Engineer: The target is a bacterial polymerase nucleotidyl transferase domain-containing protein: MHSAIAQHLPRIATICQRFGVRRLEVFGSAARAEDFDPGTSDVDFLVEFADNAPVGLHSFFGTKAALEQLLGRPVDLIEPDAVRNPYVLASINRHREPVYVAA

The starting antibody Fv is: VH: QVQLVQSGAEVKKPGSSVKVSCKASGYTFTDYFLSWVRQAPGQGLEYLGIILLKLDWTNYNEKFKGRVTITADKSTSTAYMELSSLRSEDTAVYYCARSKVSYTGDNTNDLVWGQGTMVTVSS VL: DVVMTQSPLSLPVTLGQPASISCRSSQSVTDVLGYSQLYWFQQRPGQSPRRLIYENSNRDSGVPDRFSGSGSGTDFTLKISRVEAEDVGVYYCMQELHLPYTFGQGTKLEIK

Here is the predicted structure of the unmutated complex.
């Protein structure tokens, strides 16, 4: 993963723990670290919330907003179950890397 | 009981290396950050680096540039800190410390220190 | 690196009197969630450091209520309302927001 993400792993863990995230994975250019533009690239995450988390618009948008403020750039949060296009899913699965996993 | 038990004191010559161990017990080893900190005699505290055990991710204080290596053996719940190219100013007590991320929402005491390992570097 | 500056470095105090230790950071230590990642440690002679205060103002379990932390932004204070003999030691502030994590120089508290 690109150092623009990796340098923040302790802070990402704090955000995830606070909002009840069970698993967060980076994918796309930020995971590859090849074609990531620190000035313009969005950061894409796959997010899974814990079953007992207070899931809803607060948790989803709270996590997104905190990650955007931390990383200084737009963040897309995608729940894995929402990916229906098999070509998009295959592309995601080639270049995904965990950045937070709850106990 | 949560415990961090460190290896014993060492006396080393300049130019050699030291490897300090930190054995964890009483908790799930991979769920926490583990940090290494040192304290020279009569001096303050200084971070060496941190390991996020779940992801095998490390970050080192640039001051030590390539002389510090932090590793872990998950099967024995033991972390290691190796400092190479030892100098006399590396004489210090070396601590391992376990920490959670900065906010837990609970009033739990999440920070635990090892007992310290004295490393003396002398000719 | 974030520089943490403590004042005073030596603090002689009379038993039962208040004590105050200042800590200034070279950058803000407020995280994206609005919490100050500012910590206070006590190191009694011959012992490992012990955390007293987490996130600026929260006492750790077992820490007497005579210890309190306050401040915001870059300026922080540890107060002891009535110093007791067991409070002798060195006190450190630490920031845990910007890697590498950094400590203040320490303040040695002594009984007059």
């Amino acid at each position: 993963m690109h150092s623009a993400i990796a340098q923040h792993l302790p802070r990402i863990a704090t955000i995830c723990q606070r909002f009840g995230v069970r698993r967060l994975e980076v994918f796309g250019s930020a995971a590859r670290a090849e074609d990531f533009d620190p000035g313009t690239s969005d950061v894409d995450f796959l997010v899974e919330f814990a079953d007992n988390a207070p899931v809803g618009l607060h948790s989803f948008f709270g996590t997104k907003a905190a990650l955007e403020q931390l990383l200084g750039r737009p963040v897309d949060l995608i729940e894995p179950d929402a990916v229906r296009n098999p070509y998009v899913l295959a592309s995601i699965n080639r270049h995904r890397e965990p950045v937070y996993v709850a106990a | 009981q949560v415990q961090l038990v460190q290896s014993g004191a060492e006396v080393k010559k300049p130019g050699s290396s030291v490897k300090v161990s930190c054995k964890a017990s009483g908790y799930t080893f991979t769920d926490y950050f583990l940090s290494w900190v040192r304290q020279a005699p009569g001096q303050g505290l200084e971070y060496l680096g941190i390991i996020l055990l779940k992801l095998d991710w490390t970050n080192y204080n640039e001051k030590f540039k390539g002389r510090v290596t932090i590793t872990a053996d998950k099967s024995t719940s033991t972390a290691y800190m190796e400092l190479s190219s030892l100098r006399s100013e590396d004489t210090a007590v070396y601590y391992c410390a376990r920490s959670k991320v900065s906010y837990t929402g609970d009033n739990t005491n999440d920070l635990v220190w090892g007992q310290g390992t004295m490393v003396t570097v002398s000719s | 690196d974030v520089v943490m500056t403590q004042s005073p470095l030596s603090l002689p105090v009379t038993l039962g009197q208040p004590a105050s230790i200042s800590c200034r950071s070279s950058q803000s230590v407020t995280d994206v969630l609005g919490y100050s990642q500012l910590y206070w440690f006590q190191q009694r002679p011959g012992q490992s450091p012990r955390r007293l205060i987490y996130e600026n103002s929260n006492r750790d379990s077992g820490v007497p209520d005579r210890f309190s932390g306050s401040g915001s932004g870059t300026d922080f204070t540890l107060k002891i309302s009535r110093v007791e003999a067991e409070d002798v030691g060195v006190y450190y502030c630490m920031q845990e927001l910007h890697l590498p994590y950094t400590f203040g120089q320490g303040t040695k508290l002594e009984i007059k």

Analyst: All structures and outcomes here come from computational prediction, and none is measured.

Engineer: Numbering sequentially along the heavy chain (HC) and light chain (LC), what does tyrosine in place of HC Trp57 do?

Analyst: It underperforms the starting design badly in silico. The tryptophan, in CDR-H2, lies against target Ala6, Leu9 and Pro10, whereas the tyrosine candidate has no reliable placement. A smaller ring may cover too little of this nonpolar helical patch.

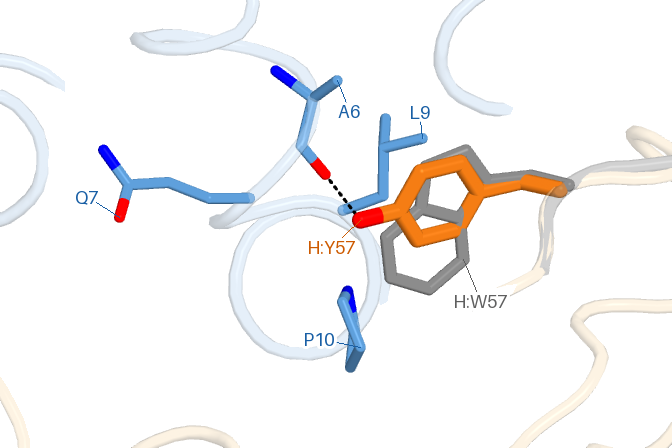
Tyrosine (orange) in place of HC Trp57 (gray), with target Ala6, Gln7, Leu9 and Pro10 in blue. In every panel, a dashed line is a polar contact in that particular model; the text follows the consensus of the predictions, so the two can differ.

Engineer: What about histidine in place of LC Val32?

Analyst: The modelled interface deteriorates sharply. This CDR-L1 valine nestles against target Ile15, Gln69 and Leu70, and with histidine the binding mode becomes uncertain. A larger, polar ring probably suits that mostly hydrophobic spot poorly.

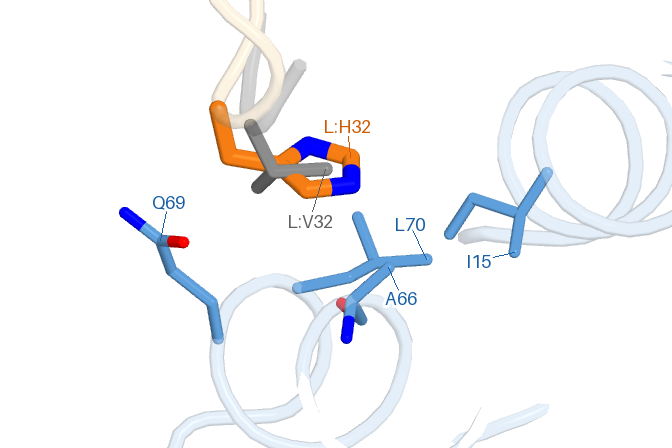
Histidine in place of LC Val32, with target Ile15, Ala66, Gln69 and Leu70.

Engineer: And methionine in place of HC Lys54?

Analyst: That candidate underperforms by a wide margin in silico. The CDR-H2 lysine rests on target Val101, while methionine yields no dependable pose. Both side chains are long and flexible, so the charged tip may matter.

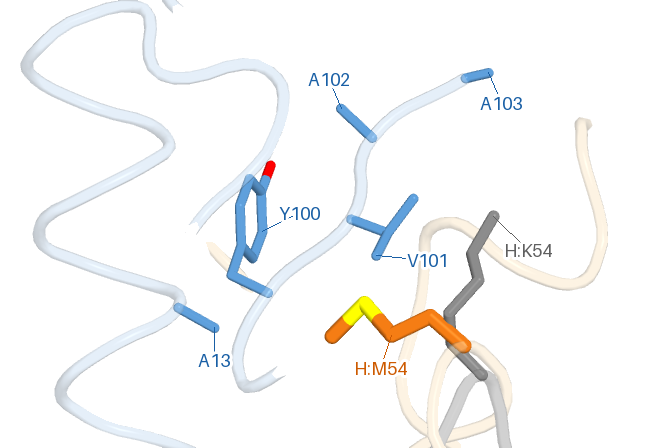
Methionine in place of HC Lys54, with target Tyr100, Val101 and Ala102.

Engineer: How does valine in place of LC Leu33 fare?

Analyst: The modelled interface deteriorates greatly. Leucine reaches from CDR-L1 to target Arg18 and Phe19, but with valine the antibody cannot be placed confidently. Valine is also hydrophobic, which suggests that reach or shape is the problem.

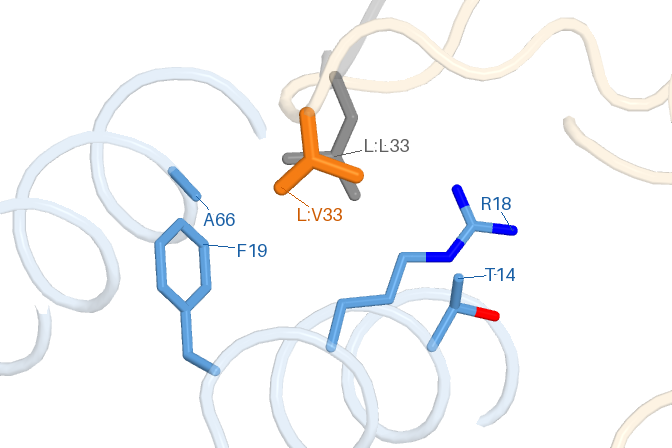
Valine in place of LC Leu33, with target Thr14, Arg18, Phe19 and Ala66.

Engineer: What happens with valine in place of HC Trp57?

Analyst: In silico it underperforms heavily, leaving the starting design as the current lead. No convincing arrangement replaces the tryptophan's packing against target Ala6, Leu9 and Pro10. Hydrophobic character alone seems insufficient without the broad indole ring.

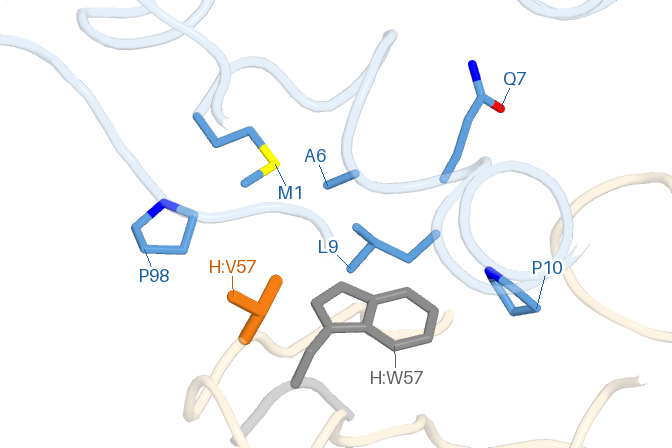
Valine in place of HC Trp57, with target Ala6, Leu9, Pro10 and Pro98.

Engineer: What about valine in place of HC Ser102?

Analyst: The modelled interface improves, and this candidate becomes the current lead, so the valine carries forward. The CDR-H3 serine has no consistent target contact, whereas valine meets target Thr14, Gln17 and Arg18. Its methyl groups plausibly suit the carbon portions of those polar side chains. HC Leu52 also gains contact with target Pro10.

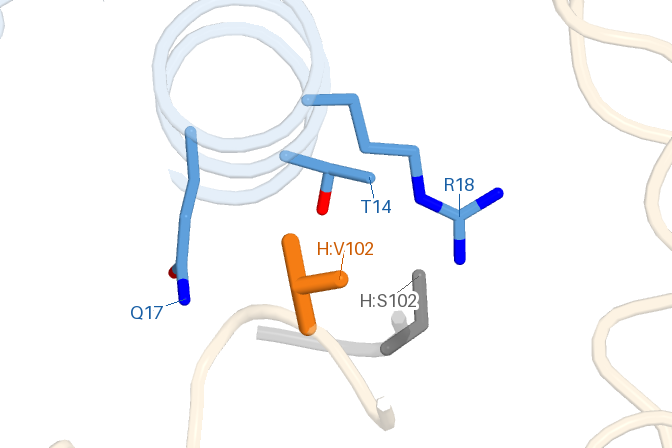
Valine in place of HC Ser102, with target Thr14, Gln17 and Arg18, the earlier binder overlaid on the new pose.

Engineer: On that background, what does histidine in place of HC Asp31 do?

Analyst: It underperforms the current lead severely in silico. The CDR-H1 aspartate touches Ala103, the target's last residue. The histidine candidate's pose is too uncertain to show what changes there.

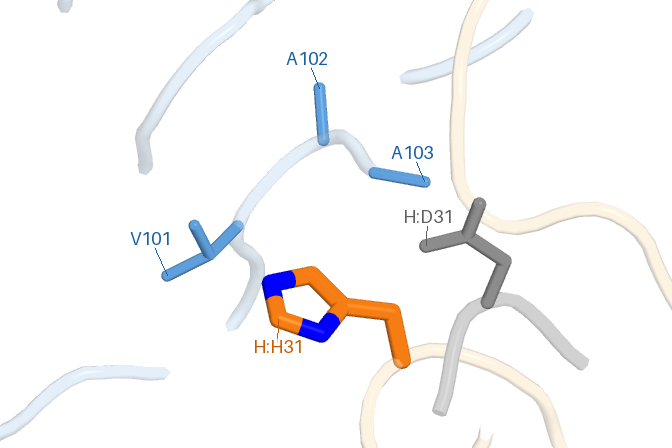
Histidine in place of HC Asp31, with target Val101, Ala102 and Ala103.

Engineer: And leucine in place of HC Asp31?

Analyst: The modelled interface deteriorates steeply, although leucine still touches target Ala103. HC Trp57 gains a hydrogen bond to the backbone of target Ala6, and LC Asp31 meets target Arg11. However, HC Leu52 loses target Leu9 and Pro10, and HC Lys54 loses its packing against target Val101. Those losses may outweigh the gains, and both substitutions here hint that aspartate's small size or charge is useful.

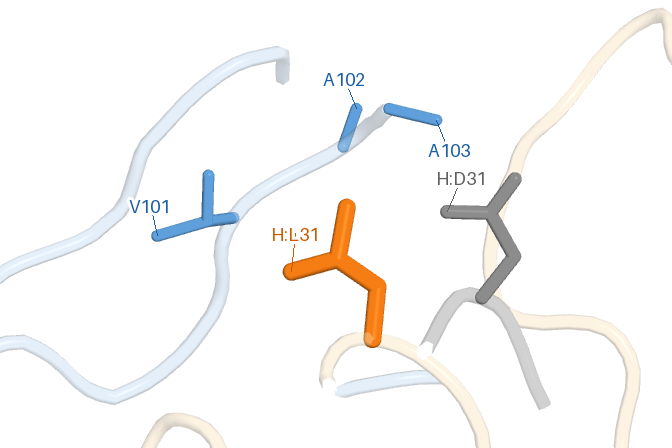
Leucine in place of HC Asp31, with target Val101, Ala102 and Ala103.

Engineer: How does valine in place of HC Trp57 fare with HC Val102 present?

Analyst: It again underperforms badly in silico. Tryptophan still covers target Ala6, Leu9 and Pro10 in the current lead, and valine leaves the pose unresolved. The added CDR-H3 packing apparently cannot compensate.

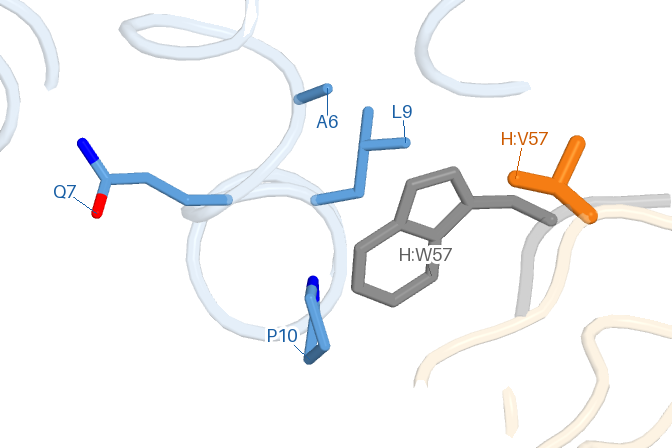
Valine in place of HC Trp57, overlaid on the earlier pose, with target Ala6, Gln7, Leu9 and Pro10.

Engineer: What about serine in place of LC Leu99?

Analyst: The result is a large deterioration of the modelled interface. This CDR-L3 leucine leans on target Pro10, and serine gives no trustworthy placement. A short, polar side chain probably cannot cover the proline's nonpolar ring.

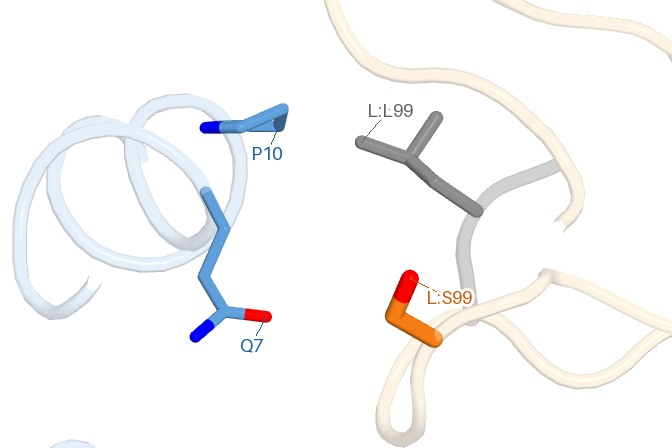
Serine in place of LC Leu99, with target Gln7 and Pro10.

Engineer: And arginine in place of LC Tyr101?

Analyst: This candidate underperforms greatly in silico. The CDR-L3 tyrosine only grazes target Pro10, yet arginine leaves the complex uncertain. So slight a contact does not explain the loss.

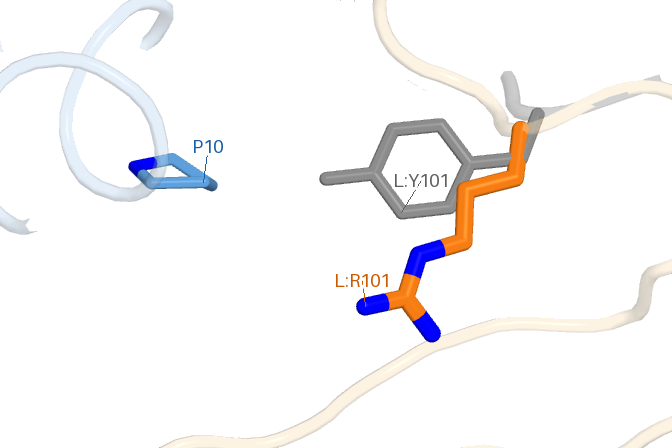
Arginine in place of LC Tyr101, overlaid on the earlier pose, with target Pro10.

Engineer: What does asparagine in place of LC Val32 do?

Analyst: The modelled interface deteriorates sharply. Valine's fit against target Ile15, Gln69 and Leu70 gives way to an unreliable pose. Asparagine is close to valine in size, so together with histidine it points to polarity as a likely problem.

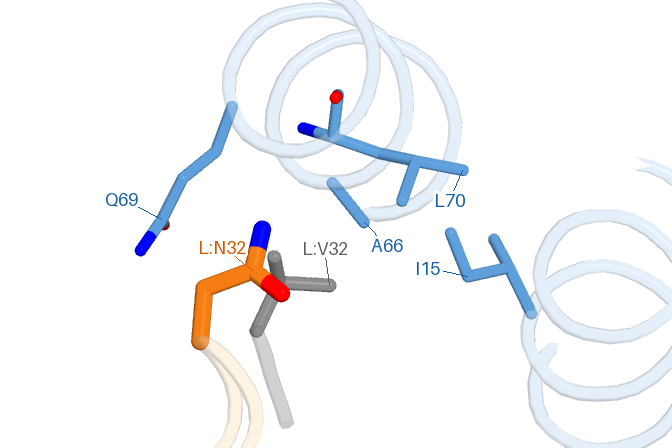
Asparagine in place of LC Val32, overlaid on the earlier pose, with target Ile15, Ala66, Gln69 and Leu70.

Engineer: How about phenylalanine in place of LC Leu99?

Analyst: In silico, it underperforms by a long way. Leucine contacts target Pro10, while the phenylalanine candidate finds no clear binding mode. Given the serine result, this position seems to need leucine's shape as well as its hydrophobicity.

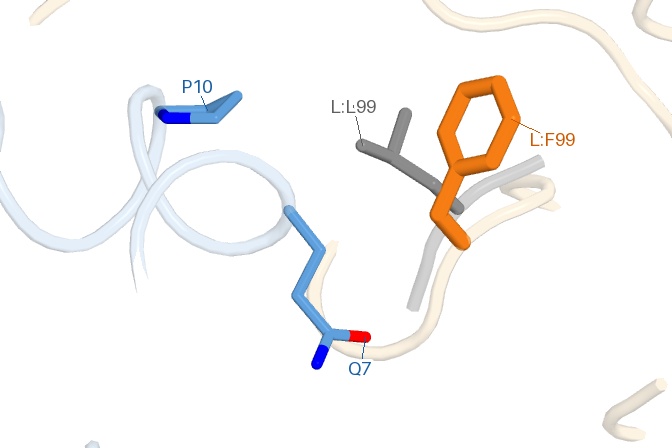
Phenylalanine in place of LC Leu99, with target Gln7 and Pro10.

Engineer: What happens with tryptophan in place of HC Lys54?

Analyst: The modelled interface deteriorates severely. In the current lead, lysine lies against target Val101 and hydrogen-bonds to the backbone of target Ala102. Tryptophan trades these for packing against target Ala13 and Tyr100. As with methionine, hydrophobic bulk appears a poor replacement for lysine beside the target's tail.

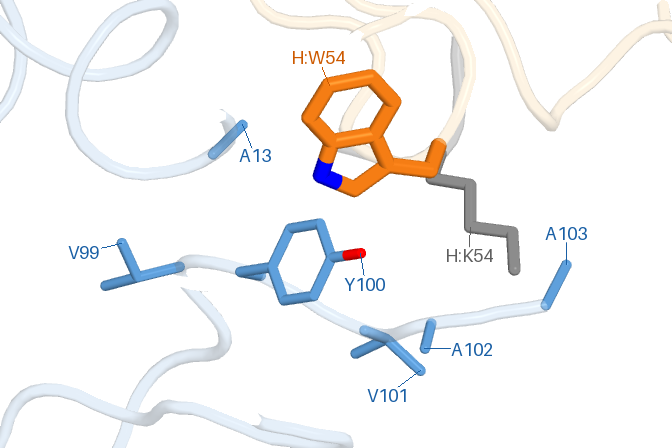
Tryptophan in place of HC Lys54, with target Ala13, Tyr100, Val101 and Ala102.

Engineer: And tyrosine in place of LC Gln37?

Analyst: It underperforms heavily in silico. The CDR-L1 glutamine just brushes target Arg11 and Arg18, and tyrosine produces no credible pose. Its rigid ring may crowd the space near those arginines.

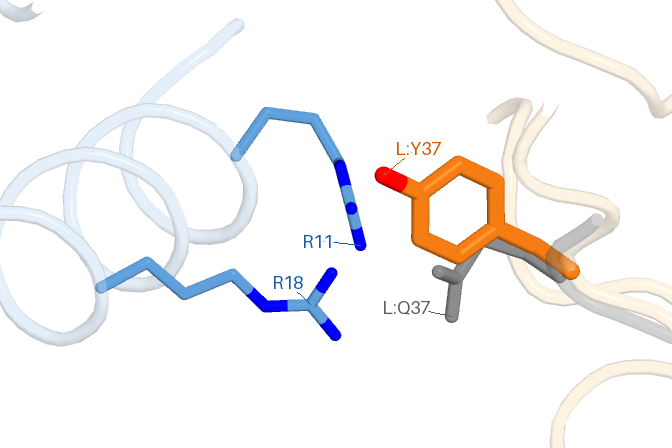
Tyrosine in place of LC Gln37, overlaid on the earlier pose, with target Arg11 and Arg18.

Engineer: What about glutamine in place of LC Glu96?

Analyst: The modelled interface deteriorates, though less drastically. Either residue at this CDR-L3 position makes only marginal contact with target Arg11, so contacts do not explain the difference. Removing the negative charge may weaken a longer-range attraction to that arginine.

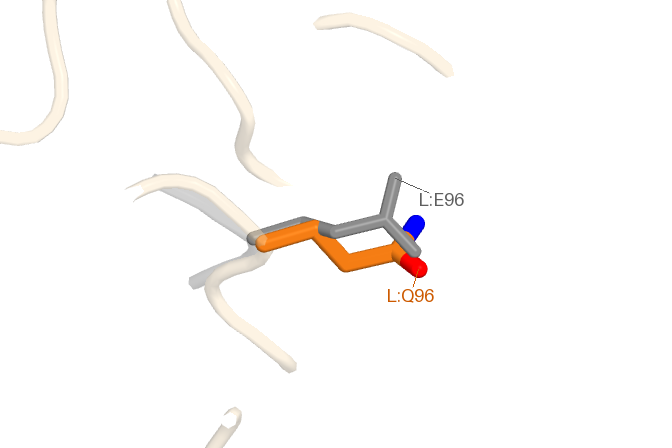
Glutamine in place of LC Glu96, with no target residue near enough to draw.

Engineer: How does glutamate in place of LC Gln37 fare?

Analyst: It outperforms the current lead in silico and is kept. Where glutamine only skims target Arg11 and Arg18, glutamate forms salt bridges with both and packs against Arg11. HC Phe33 also gains contact with target Ala13. Unlike tyrosine, glutamate preserves glutamine's shape while adding a complementary charge, which probably explains the gain.

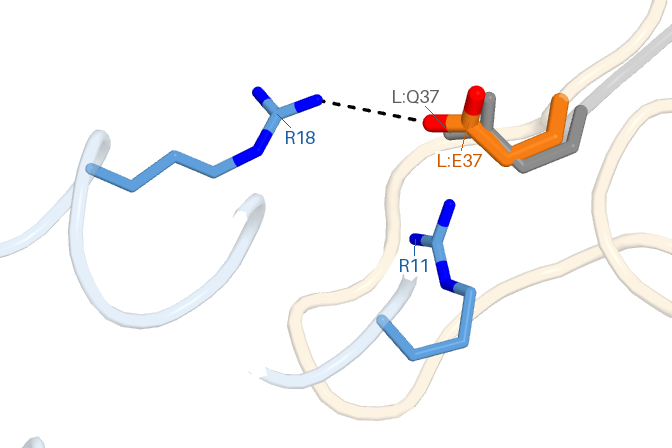
Glutamate in place of LC Gln37, with target Arg11 and Arg18.

Engineer: Which design is best overall?

Analyst: The one with valine in place of HC Ser102 and glutamate in place of LC Gln37. It far outperforms the starting design in silico, although confidence in its predicted interface is moderate. Its sequence is: VH: QVQLVQSGAEVKKPGSSVKVSCKASGYTFTDYFLSWVRQAPGQGLEYLGIILLKLDWTNYNEKFKGRVTITADKSTSTAYMELSSLRSEDTAVYYCARSKVVYTGDNTNDLVWGQGTMVTVSS VL: DVVMTQSPLSLPVTLGQPASISCRSSQSVTDVLGYSELYWFQQRPGQSPRRLIYENSNRDSGVPDRFSGSGSGTDFTLKISRVEAEDVGVYYCMQELHLPYTFGQGTKLEIK

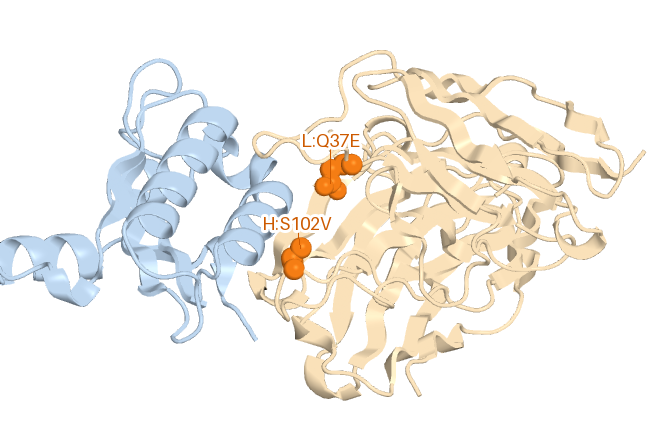
The whole final complex, with the target pale blue, the binder pale orange, and HC Val102 and LC Glu37 as orange spheres.

Engineer: What does this target want from a binder?

Analyst: The predictions favor closely fitted nonpolar side chains along the target's N-terminal helical region. HC Trp57, HC Phe33, HC Leu52 and LC Leu99 gather around target Pro10, while HC Leu55 spans target Leu9, Pro98 and Val99. Further along, LC Val32 and LC Leu33 cover the patch around target Ile15, and HC Val102 adds packing by target Thr14.

They also favor acidic residues facing the target's arginines. LC Glu37 pairs with target Arg11 and Arg18, supported by LC Asp31 at the former and LC Glu55 at the latter. By the target's tail, they prefer HC Lys54, with its hydrogen bond to the backbone, and HC Asp31.

They disfavor shrinking HC Trp57 or LC Leu33, making LC Val32 polar, resizing LC Leu99, and putting hydrophobic bulk at HC Lys54 or a ring at LC Gln37. They also favor keeping LC Glu96 and LC Tyr101, despite how little either touches the target.